The target is a response regulator from Neokomagataea.

Target sequence: MTHSRTALVVEDDFIIRLCLTEFLEGEGFSVAEASGLEEVEAILDGGTTFDVLITDYYLTNSTGPEVVSAARKKQPSLPVIYISGNDVAPDGTSPLARHLTKPYALEDVLSAIDALTISSSR

Starting nanobody, numbered sequentially along the chain: QVQLQESGGGVVGPGGSLRLACAFSGRLDGIYLMAWFRQTPGEERDFVAAIFVRGGNTSYGDFVEGRFTITRDNAKNTVNLQMNFLKPEDTADYYCAAVEMDGGGIVYLYWGQGTQVTVSS

Computed backbone of the complex, before any changes:
């Protein structure tokens, strides 16, 4: 019951979010979904914690960094995957972050998760 | 290219049933999922149901509450939405969608023109 990895997926495009969620659930994750910062804050206020946060860099009314800032108030070492277009220069040399540039394969998301969670967990 | 055509909309009383169909044509080999959305004037499109091409898993919007069933008919190249126990709140334009995923994971979205469902009290 408590052994599945948990992910928070933050994406304002519902179809893309549905595809990511189905993929991750097929890989054994338990997934919570949000479309932006307000929904993320509501989930976090409910006390749920996550093994990884996957967020678009730009969202309709917020940004990925704002989402990450909110989540890391509760989990300071939360591993993060940013998804962005070519107009975002990666500045993440952090061991707690990976950047995926569109276009990406769904398998790249899983590979990035494995790299982050293996190195940050026992 | 993928073309989508909805049919089956109409007027029904509360508690009634309708069956929507979405006919697909063109190249379908890259399609990852097929879905239904609905929209009332002035609102954003709401997710209704999806069926994933691989495995046939389905997903539904919360408001569906077990009342709708999405199915795929490979022989007819259609995706159907059986809608039961309809409520006035289900009144909307219903849109079929197809999601194509290429080898690089890029998502392309195709929409039909819509079919109107009206549930009159």
């Amino acid at each position: 019951m408590t052994h599945s990895r948990t992910a928070l997926v933050v994406e304002d495009d519902f179809i893309i979010r549905l595809c990511l969620t189905e993929f991750l659930e097929g890989e054994g994750f338990s997934v919570a979904e949000a479309s932006g910062l307000e929904e993320v804050e509501a989930i976090l206020d409910g006390g749920t914690t996550f093994d990884v946060l996957i967020t678009d860099y730009y969202l309709t009314n917020s940004t990925g960094p704002e989402v990450v800032s909110a989540a890391r108030k509760k989990q300071p070492s939360l591993p993060v995957i940013y998804i962005s277009g070519n107009d975002v220069a990666p500045d993440g040399t952090s061991p707690l972050a990976r950047h995926l540039t569109k276009p990406y394969a769904l398998e790249d998301v899983l590979s990035a998760i494995d790299a982050l969670t293996i190195s940050s967990s026992r | 290219q993928v073309q989508l055509q909805e049919s089956g909309g109409g007027v029904v009383g509360p508690g009634g049933s309708l069956r929507l169909a979405c006919a697909f044509s063109g190249r379908l080999d890259g399609i990852y999922l097929m879905a239904w959305f609905r929209q009332t004037p002035g609102e954003e499109r709401d997710f209704v149901a999806a069926i994933f091409v691989r495995g046939g898993n389905t997903s539904y919007g919360d408001f569906v509450e077990g009342r709708f069933t999405i199915t795929r008919d490979n022989a007819k190249n259609t995706v159907n939405l059986q809608m039961n126990f309809l409520k006035p709140e289900d009144t909307a334009d219903y849109y079929c969608a197809a999601v194509e995923m290429d080898g690089g994971g890029i998502v392309y979205l195709y929409w039909g023109q819509g079919t109107q469902v009206t549930v009159s009290s």

Every structure and every effect on binding described here is a computer prediction, not a measurement.

## Candidate 1: positions 32, 33 and 99

Q: The starting nanobody has no reliable placement on the target, so its contacts are unknown. What happens with phenylalanine in place of both its Tyr32 and Leu33, and aspartate in place of Val99?

A: The candidate is predicted to bind more weakly, and the starting design remains the reference, the best design so far. With neither reliably placed, contacts cannot explain the difference.

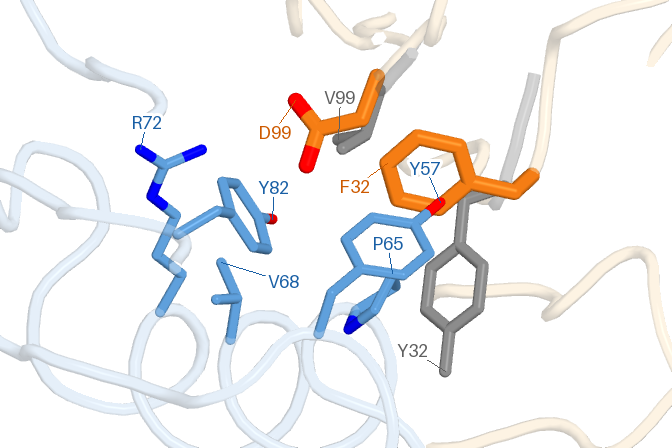
Phenylalanine in place of Tyr32 and aspartate in place of Val99, with the old binder laid onto the new pose: old side chains are gray, new ones orange, and target residues, including Tyr57, Val68 and Arg72, blue. The close-ups each come from a single predicted structure, whose polar contacts are dashed; the text counts only contacts that most of the models share.

## Candidate 2: all three binding loops

Q: How does the nanobody fare with isoleucine in place of Tyr32, valine in place of Phe52 and serine in place of Gly105, none of which has a known contact?

A: It is expected to be a weaker binder. Its placement is still uncertain and offers no explanation, and the reference stays.

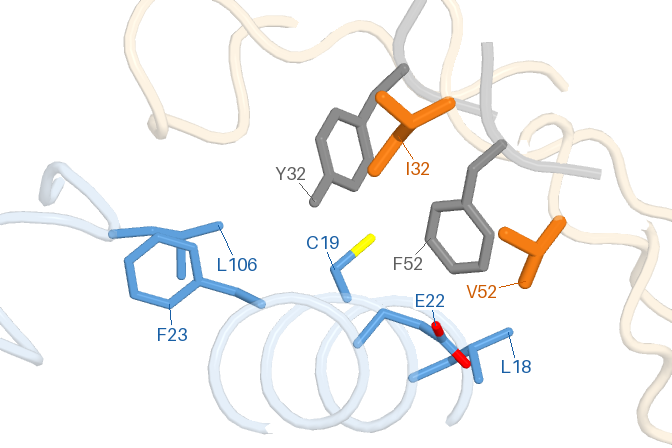
Valine in place of Phe52 and isoleucine in place of Tyr32, with target Leu18, Cys19, Glu22, Phe23 and Leu106.

## Candidate 3: positions 32 and 99

Q: Again without known contacts to go on, what comes of phenylalanine in place of the binder's Tyr32 and proline in place of Val99?

A: Predicted binding weakens, and both substitutions are dropped. No trustworthy binding mode emerges to show why.

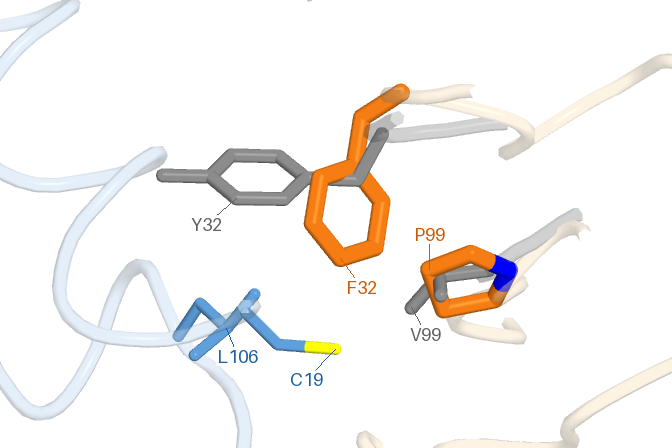
Phenylalanine in place of Tyr32 and proline in place of Val99, with target Cys19 and Leu106 and the old binder laid onto the new pose.

## Candidate 4: arginine in CDR2

Q: Gly55, in the binder's second binding loop (CDR2), has no side chain and no established contact. What does arginine in place of Gly55 do?

A: The nanobody is predicted to bind far more tightly and becomes the reference. It now has a well-defined position, where Arg55 forms a salt bridge with target Glu22, hydrogen-bonds to that residue's backbone and rests against Gly26. Arginine's long, positively charged side chain probably anchors the loop to this acidic stretch of helix.

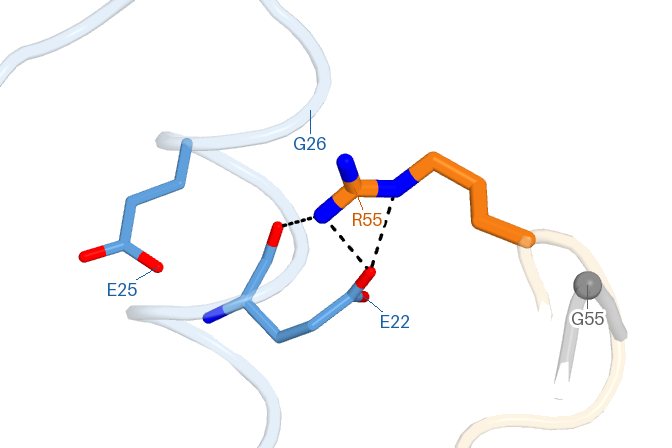
Arginine in place of Gly55, with target Glu22, Glu25 and Gly26.

## Candidate 5: positions 32, 55 and 104

Q: Binder Tyr32 touches target Cys19 and Leu106 and hydrogen-bonds to Glu22, which Arg55 also holds. Binder Gly104 shares a backbone hydrogen bond with target Tyr104. What about phenylalanine in place of Tyr32, aspartate in place of Arg55 and isoleucine in place of Gly104?

A: The modelled interface deteriorates sharply, so the reference stands. The binder loses its defined position. Putting a negative charge beside target Glu22 is a likely cause, though the three substitutions are not separated.

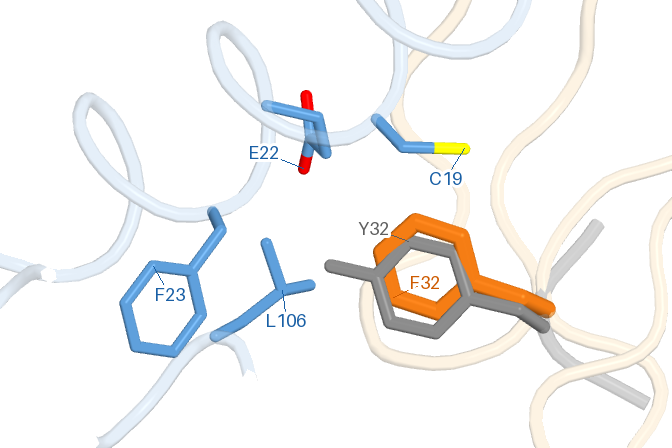
Phenylalanine in place of Tyr32, with target Cys19, Glu22, Phe23 and Leu106.

## Candidate 6: a pair in CDR3

Q: Binder Met101 lies against target Cys19 and Leu106, while Gly103 grazes target Ala105. What follows from leucine in place of Met101 and aspartate in place of Gly103?

A: Weaker binding is predicted, and neither is kept. Leu101 reaches only Leu106, Asp103 still just brushes Ala105, and binder Asn57 loses its close fit against target Glu22. The reduced packing may matter, as may the added charge or the loss of glycine's flexibility.

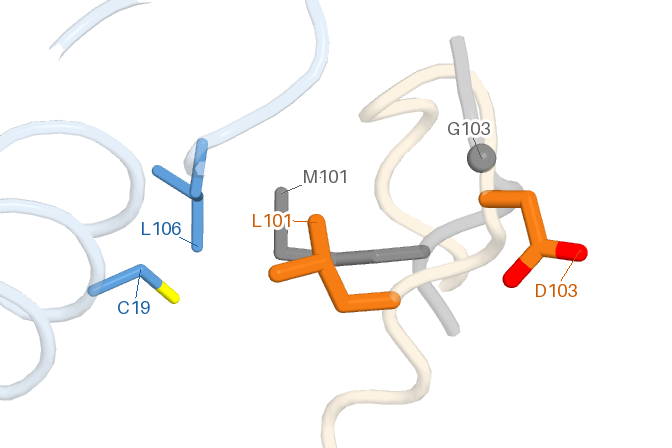
Leucine in place of Met101 and aspartate in place of Gly103, with target Cys19 and Leu106.

## Candidate 7: positions 57 and 101

Q: Binder Asn57 touches and hydrogen-bonds to target Glu22, and Met101 meets target Cys19 and Leu106. How does threonine in place of Asn57 fare alongside leucine in place of Met101?

A: Predicted binding is about the same, leaving the reference unchanged. Thr57 keeps the hydrogen bond, Leu101 only skims Leu106, and binder Arg55 loses its bond to the Glu22 backbone. Threonine's hydroxyl seems able to stand in for asparagine's amide.

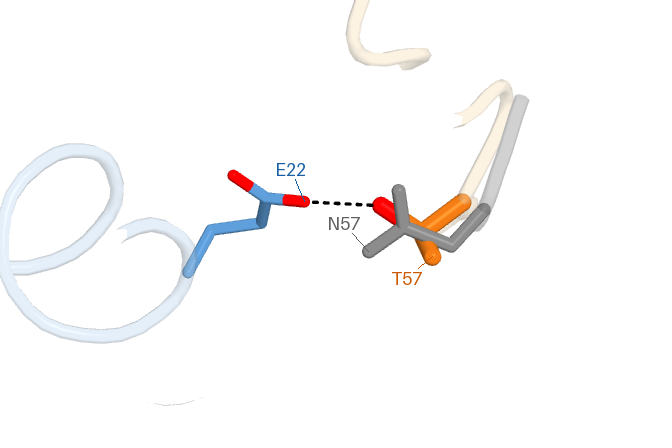
Threonine in place of Asn57, with target Glu22.

## Candidate 8: positions 52, 55 and 104

Q: Binder Phe52 sits against target Leu18 and Glu22, Arg55 engages target Glu22 and Gly26, and Gly104 bonds to the backbone of target Tyr104. What of tryptophan in place of Phe52, leucine in place of Arg55 and histidine in place of Gly104?

A: This is expected to be a much weaker binder and is set aside. It has no dependable placement. Leucine cannot form arginine's salt bridge, and the two larger side chains may also crowd the interface.

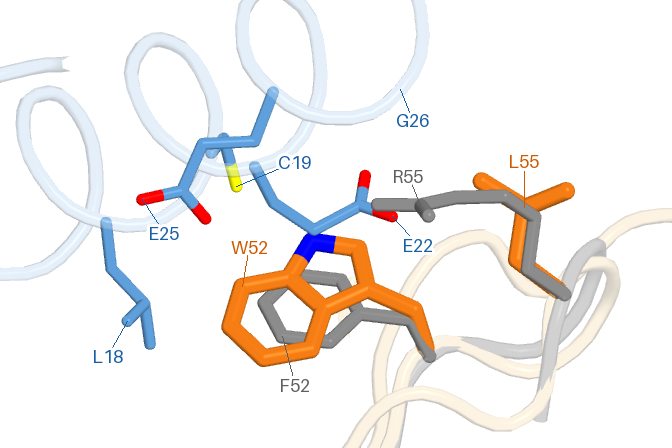
Tryptophan in place of Phe52 and leucine in place of Arg55, laid onto the reference pose, with target Leu18, Cys19, Glu22, Glu25 and Gly26.

## Candidate 9: positions 32 and 104

Q: Binder Tyr32 contacts target Cys19, Leu106 and Glu22, and Gly104 has its backbone bond to target Tyr104. What happens with phenylalanine in place of Tyr32 and leucine in place of Gly104?

A: The modelled interface deteriorates, and the reference holds. Phe32 meets target Cys19, Glu22 and Phe23 without a hydrogen bond, while Leu104 loses the backbone bond and only brushes target Tyr104 and Ala105. Binder Arg55 and Asn57 also lose some contact with Glu22. Glycine may allow a loop shape that leucine disfavors, though its effect is not isolated.

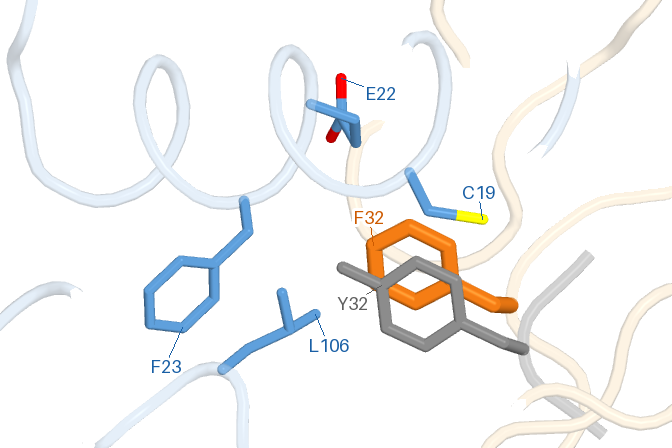
Phenylalanine in place of Tyr32, with target Cys19, Glu22, Phe23 and Leu106.

## Candidate 10: positions 52, 55 and 103

Q: Binder Phe52 touches target Leu18 and Glu22, Arg55 holds target Glu22 and Gly26, and Gly103 skims target Ala105. What results from valine in place of Phe52, leucine in place of Arg55 and alanine in place of Gly103?

A: The candidate is predicted to bind far more weakly and is discarded. Once again a defined placement disappears along with Arg55, although removing the ring at position 52 could contribute.

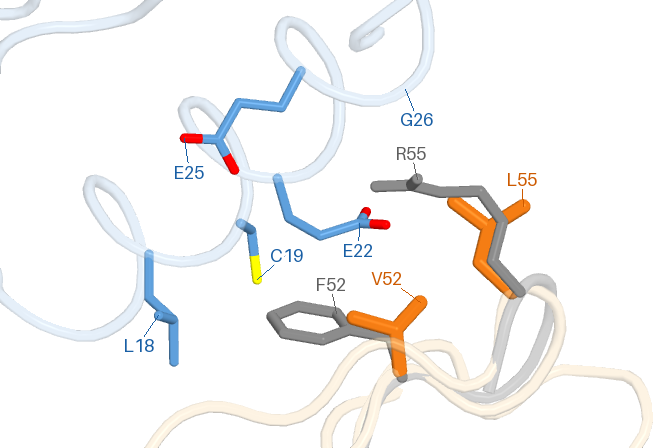
Leucine in place of Arg55 and valine in place of Phe52, laid onto the reference pose, with target Leu18, Cys19, Glu22, Glu25 and Gly26.

## Candidate 11: positions 57 and 109

Q: Binder Asn57 touches and hydrogen-bonds to target Glu22, whereas Leu109 makes no consistent contact. What about threonine in place of Asn57 with valine in place of Leu109?

A: The modelled interface improves, and both substitutions enter the reference. Thr57 keeps the bond to Glu22, though binder Tyr32 loses its own, and Val109 now meets target Ile15. That hydrophobic contact is a plausible source of the gain, but valine is never tried alone.

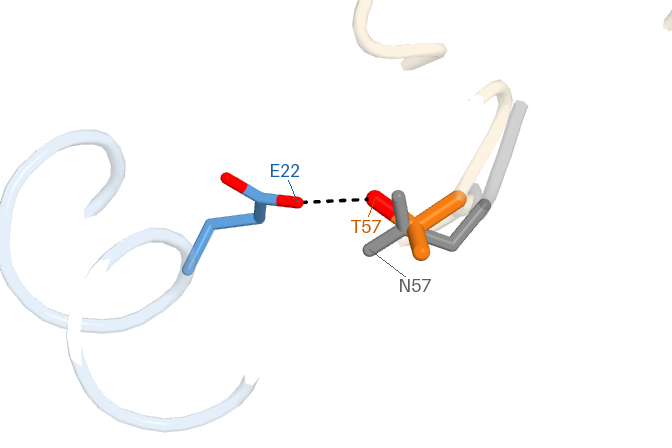
Threonine in place of Asn57, with target Glu22.

## Candidate 12: three phenylalanines

Q: Binder Tyr32 now touches target Cys19 and Leu106, Val53 has no regular partner, and Val99 meets target Ile15. What does phenylalanine in place of each do?

A: Tighter binding is predicted, making this the reference. The binder shifts, with Phe32 against Leu106, Phe99 against Ile15 and Phe53 still unpartnered. Binder Arg54 gains a salt bridge to target Glu22, Ser59 reaches target Leu18, and Ile106 trades target Pro103 for Ile15, which binder Phe37 leaves. The benefit may come from this overall resettling.

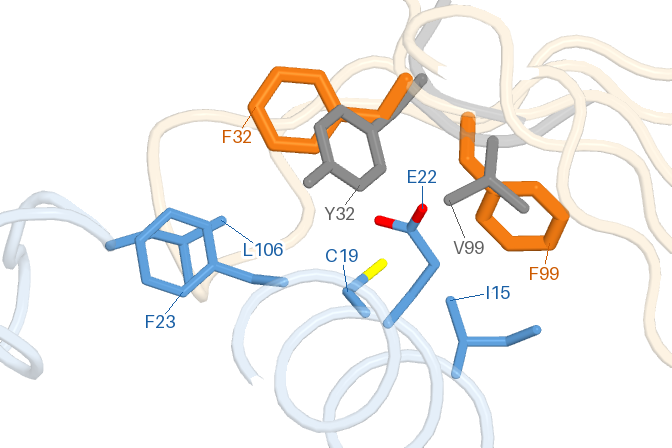
Phenylalanine in place of Tyr32 and Val99, with target Ile15, Cys19, Glu22, Phe23 and Leu106.

## Candidate 13: a hydroxyl at 32

Q: Binder Phe32 rests against target Leu106. What changes with tyrosine in place of Phe32?

A: Expected binding is essentially unchanged, and the reference keeps phenylalanine. Tyr32 touches target Cys19 as well as Leu106, while binder Arg54 loses its salt bridge. The hydroxyl appears to offer no net advantage here.

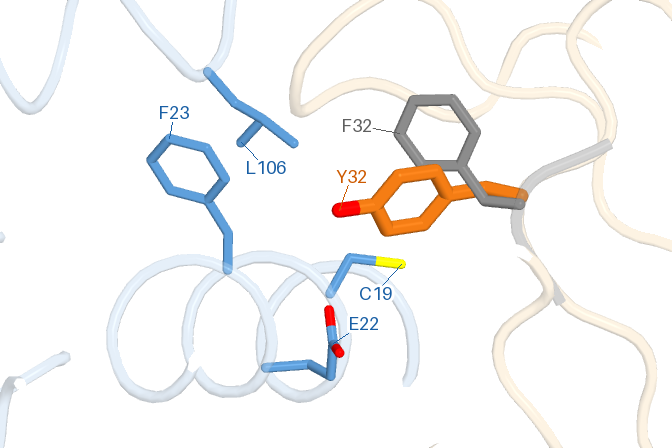
Tyrosine in place of Phe32, with target Cys19, Glu22, Phe23 and Leu106.

## Candidate 14: lysine in CDR2

Q: Binder Arg55 holds both the side chain and backbone of target Glu22 and lies over Gly26. How does lysine in place of Arg55 fare?

A: A far weaker binder is expected, so arginine stays. The candidate cannot be placed reliably, which suggests that positive charge alone is insufficient. Arginine's longer reach and flat guanidinium group, with its spread of hydrogen-bond donors, probably matter too.

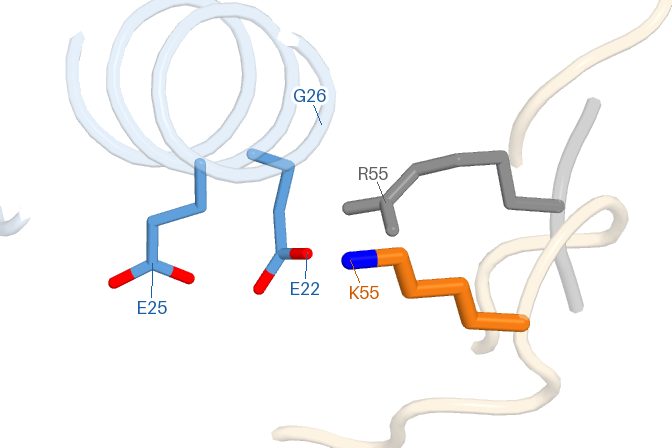
Lysine in place of Arg55, with target Glu22, Glu25 and Gly26.

## Candidate 15: positions 28, 33 and 101

Q: Binder Leu28 has no lasting contact, Leu33 grazes target Leu18 and Cys19, and Met101 touches target Cys19. What comes of threonine in place of Leu28, glycine in place of Leu33 and leucine in place of Met101?

A: The candidate is predicted to bind more tightly and takes over as the reference. Thr28 and Gly33 have no regular partners, and Leu101 meets target Leu106. The binder shifts so that its Phe32 gains target Cys19, Glu22 and Phe23, while its Arg54 salt bridge, Arg55 backbone bond and Ser59 contact are lost. Leu101 brought no gain in earlier combinations, so trimming CDR1 may be what lets Phe32 settle in.

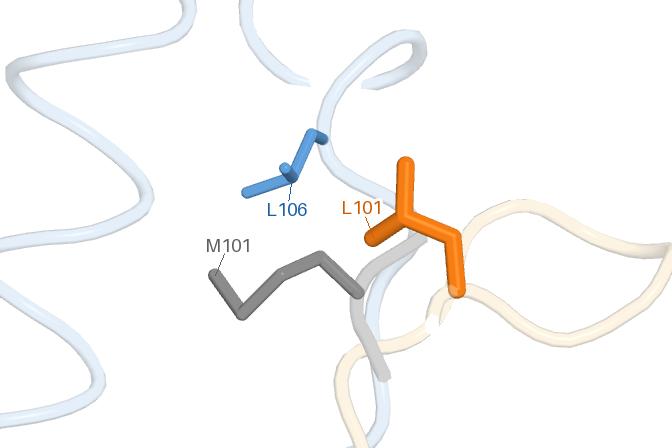
Leucine in place of Met101, with target Leu106 and the old binder laid onto the new pose.

## Candidate 16: positions 52 and 99

Q: Binder Phe52 covers target Leu18, Cys19 and Glu22, and Phe99 covers target Ile15 and Cys19. What happens with tyrosine in place of Phe52 and methionine in place of Phe99?

A: Predicted binding falls steeply, and the reference is retained. No clear placement survives. A hydroxyl may fit poorly at position 52, or methionine may be a poor substitute for the flat ring at 99.

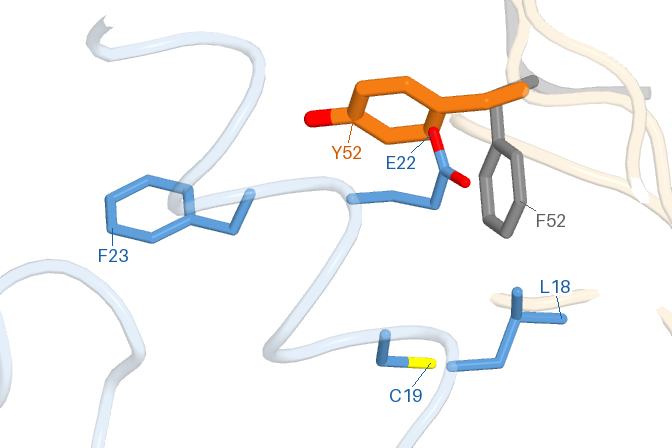
Tyrosine in place of Phe52, with target Leu18, Cys19, Glu22 and Phe23.

## Candidate 17: positions 52, 104 and 106

Q: Binder Phe52 has those same partners, Gly104 skims target Ala105, and Ile106 lies along target Pro103, Tyr104 and Ala105. What about tyrosine in place of Phe52, threonine in place of Gly104 and serine in place of Ile106?

A: The modelled interface deteriorates greatly, and none is kept. In a shifted pose, Tyr52 hydrogen-bonds to target Glu22 and also touches Phe14, Leu18 and Thr21. However, Thr104 only grazes target Glu107, Ser106 has no stable contact, and binder Phe32 trades target Phe23 and Leu106 for Leu18. The new hydrogen bonds apparently cannot offset the lost hydrophobic packing.

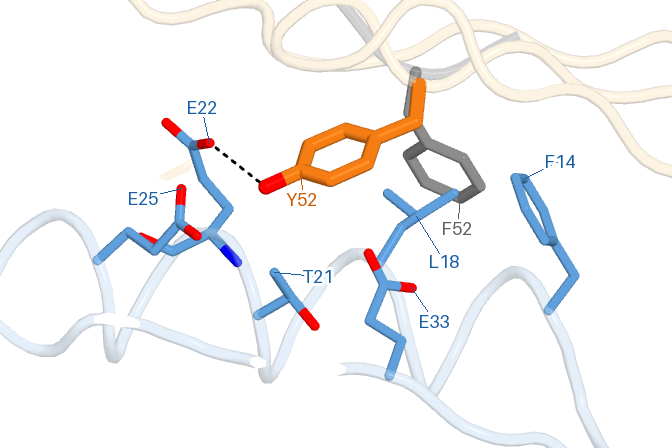
Tyrosine in place of Phe52, with target residues including Phe14, Leu18, Thr21 and Glu22, and the old binder laid onto the new pose.

## What the predictions favor

Candidate 15 is the best overall and is predicted to bind far more tightly than the start. It carries Thr28, Phe32, Gly33, Phe53, Arg55, Thr57, Phe99, Leu101 and Val109.

Final sequence: QVQLQESGGGVVGPGGSLRLACAFSGRTDGIFGMAWFRQTPGEERDFVAAIFFRRGTTSYGDFVEGRFTITRDNAKNTVNLQMNFLKPEDTADYYCAAFELDGGGIVYVYWGQGTQVTVSS

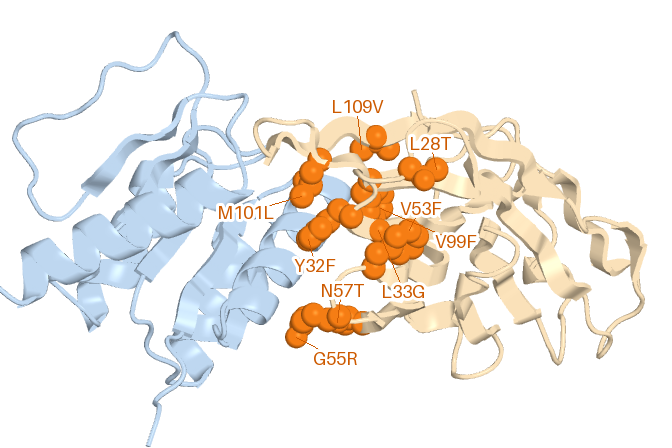
The final complex, with the target pale blue, the binder pale orange and side chains that differ from the start as orange spheres.

The clearest preference is for arginine at binder position 55, which in the final model forms salt bridges with target Glu22 and Glu25. A small hydrogen-bonding residue at 57, threonine or asparagine, supports it.

Beside this anchor, the predictions favor aromatic and aliphatic side chains over the target's helical patch of Phe14, Ile15, Ile16, Leu18, Cys19 and Phe23. Binder Phe32, Phe52, Phe99, Val107 and Val109 cover it, together with framework Phe37, Phe47 and Trp111. Tyrosine does about as well at 32 in the one direct comparison.

Along the target's Pro103 to Leu106 stretch, binder Ile106 and Leu101 supply hydrophobic contact, and Gly105 makes a backbone hydrogen bond to target Leu106.

Above all, the predictions argue against replacing binder Arg55, even with lysine. They also disfavor replacing Phe52, adding side chains at Gly103 or Gly104, and making Ile106 small and polar, though those warnings rest on candidates with several substitutions at once.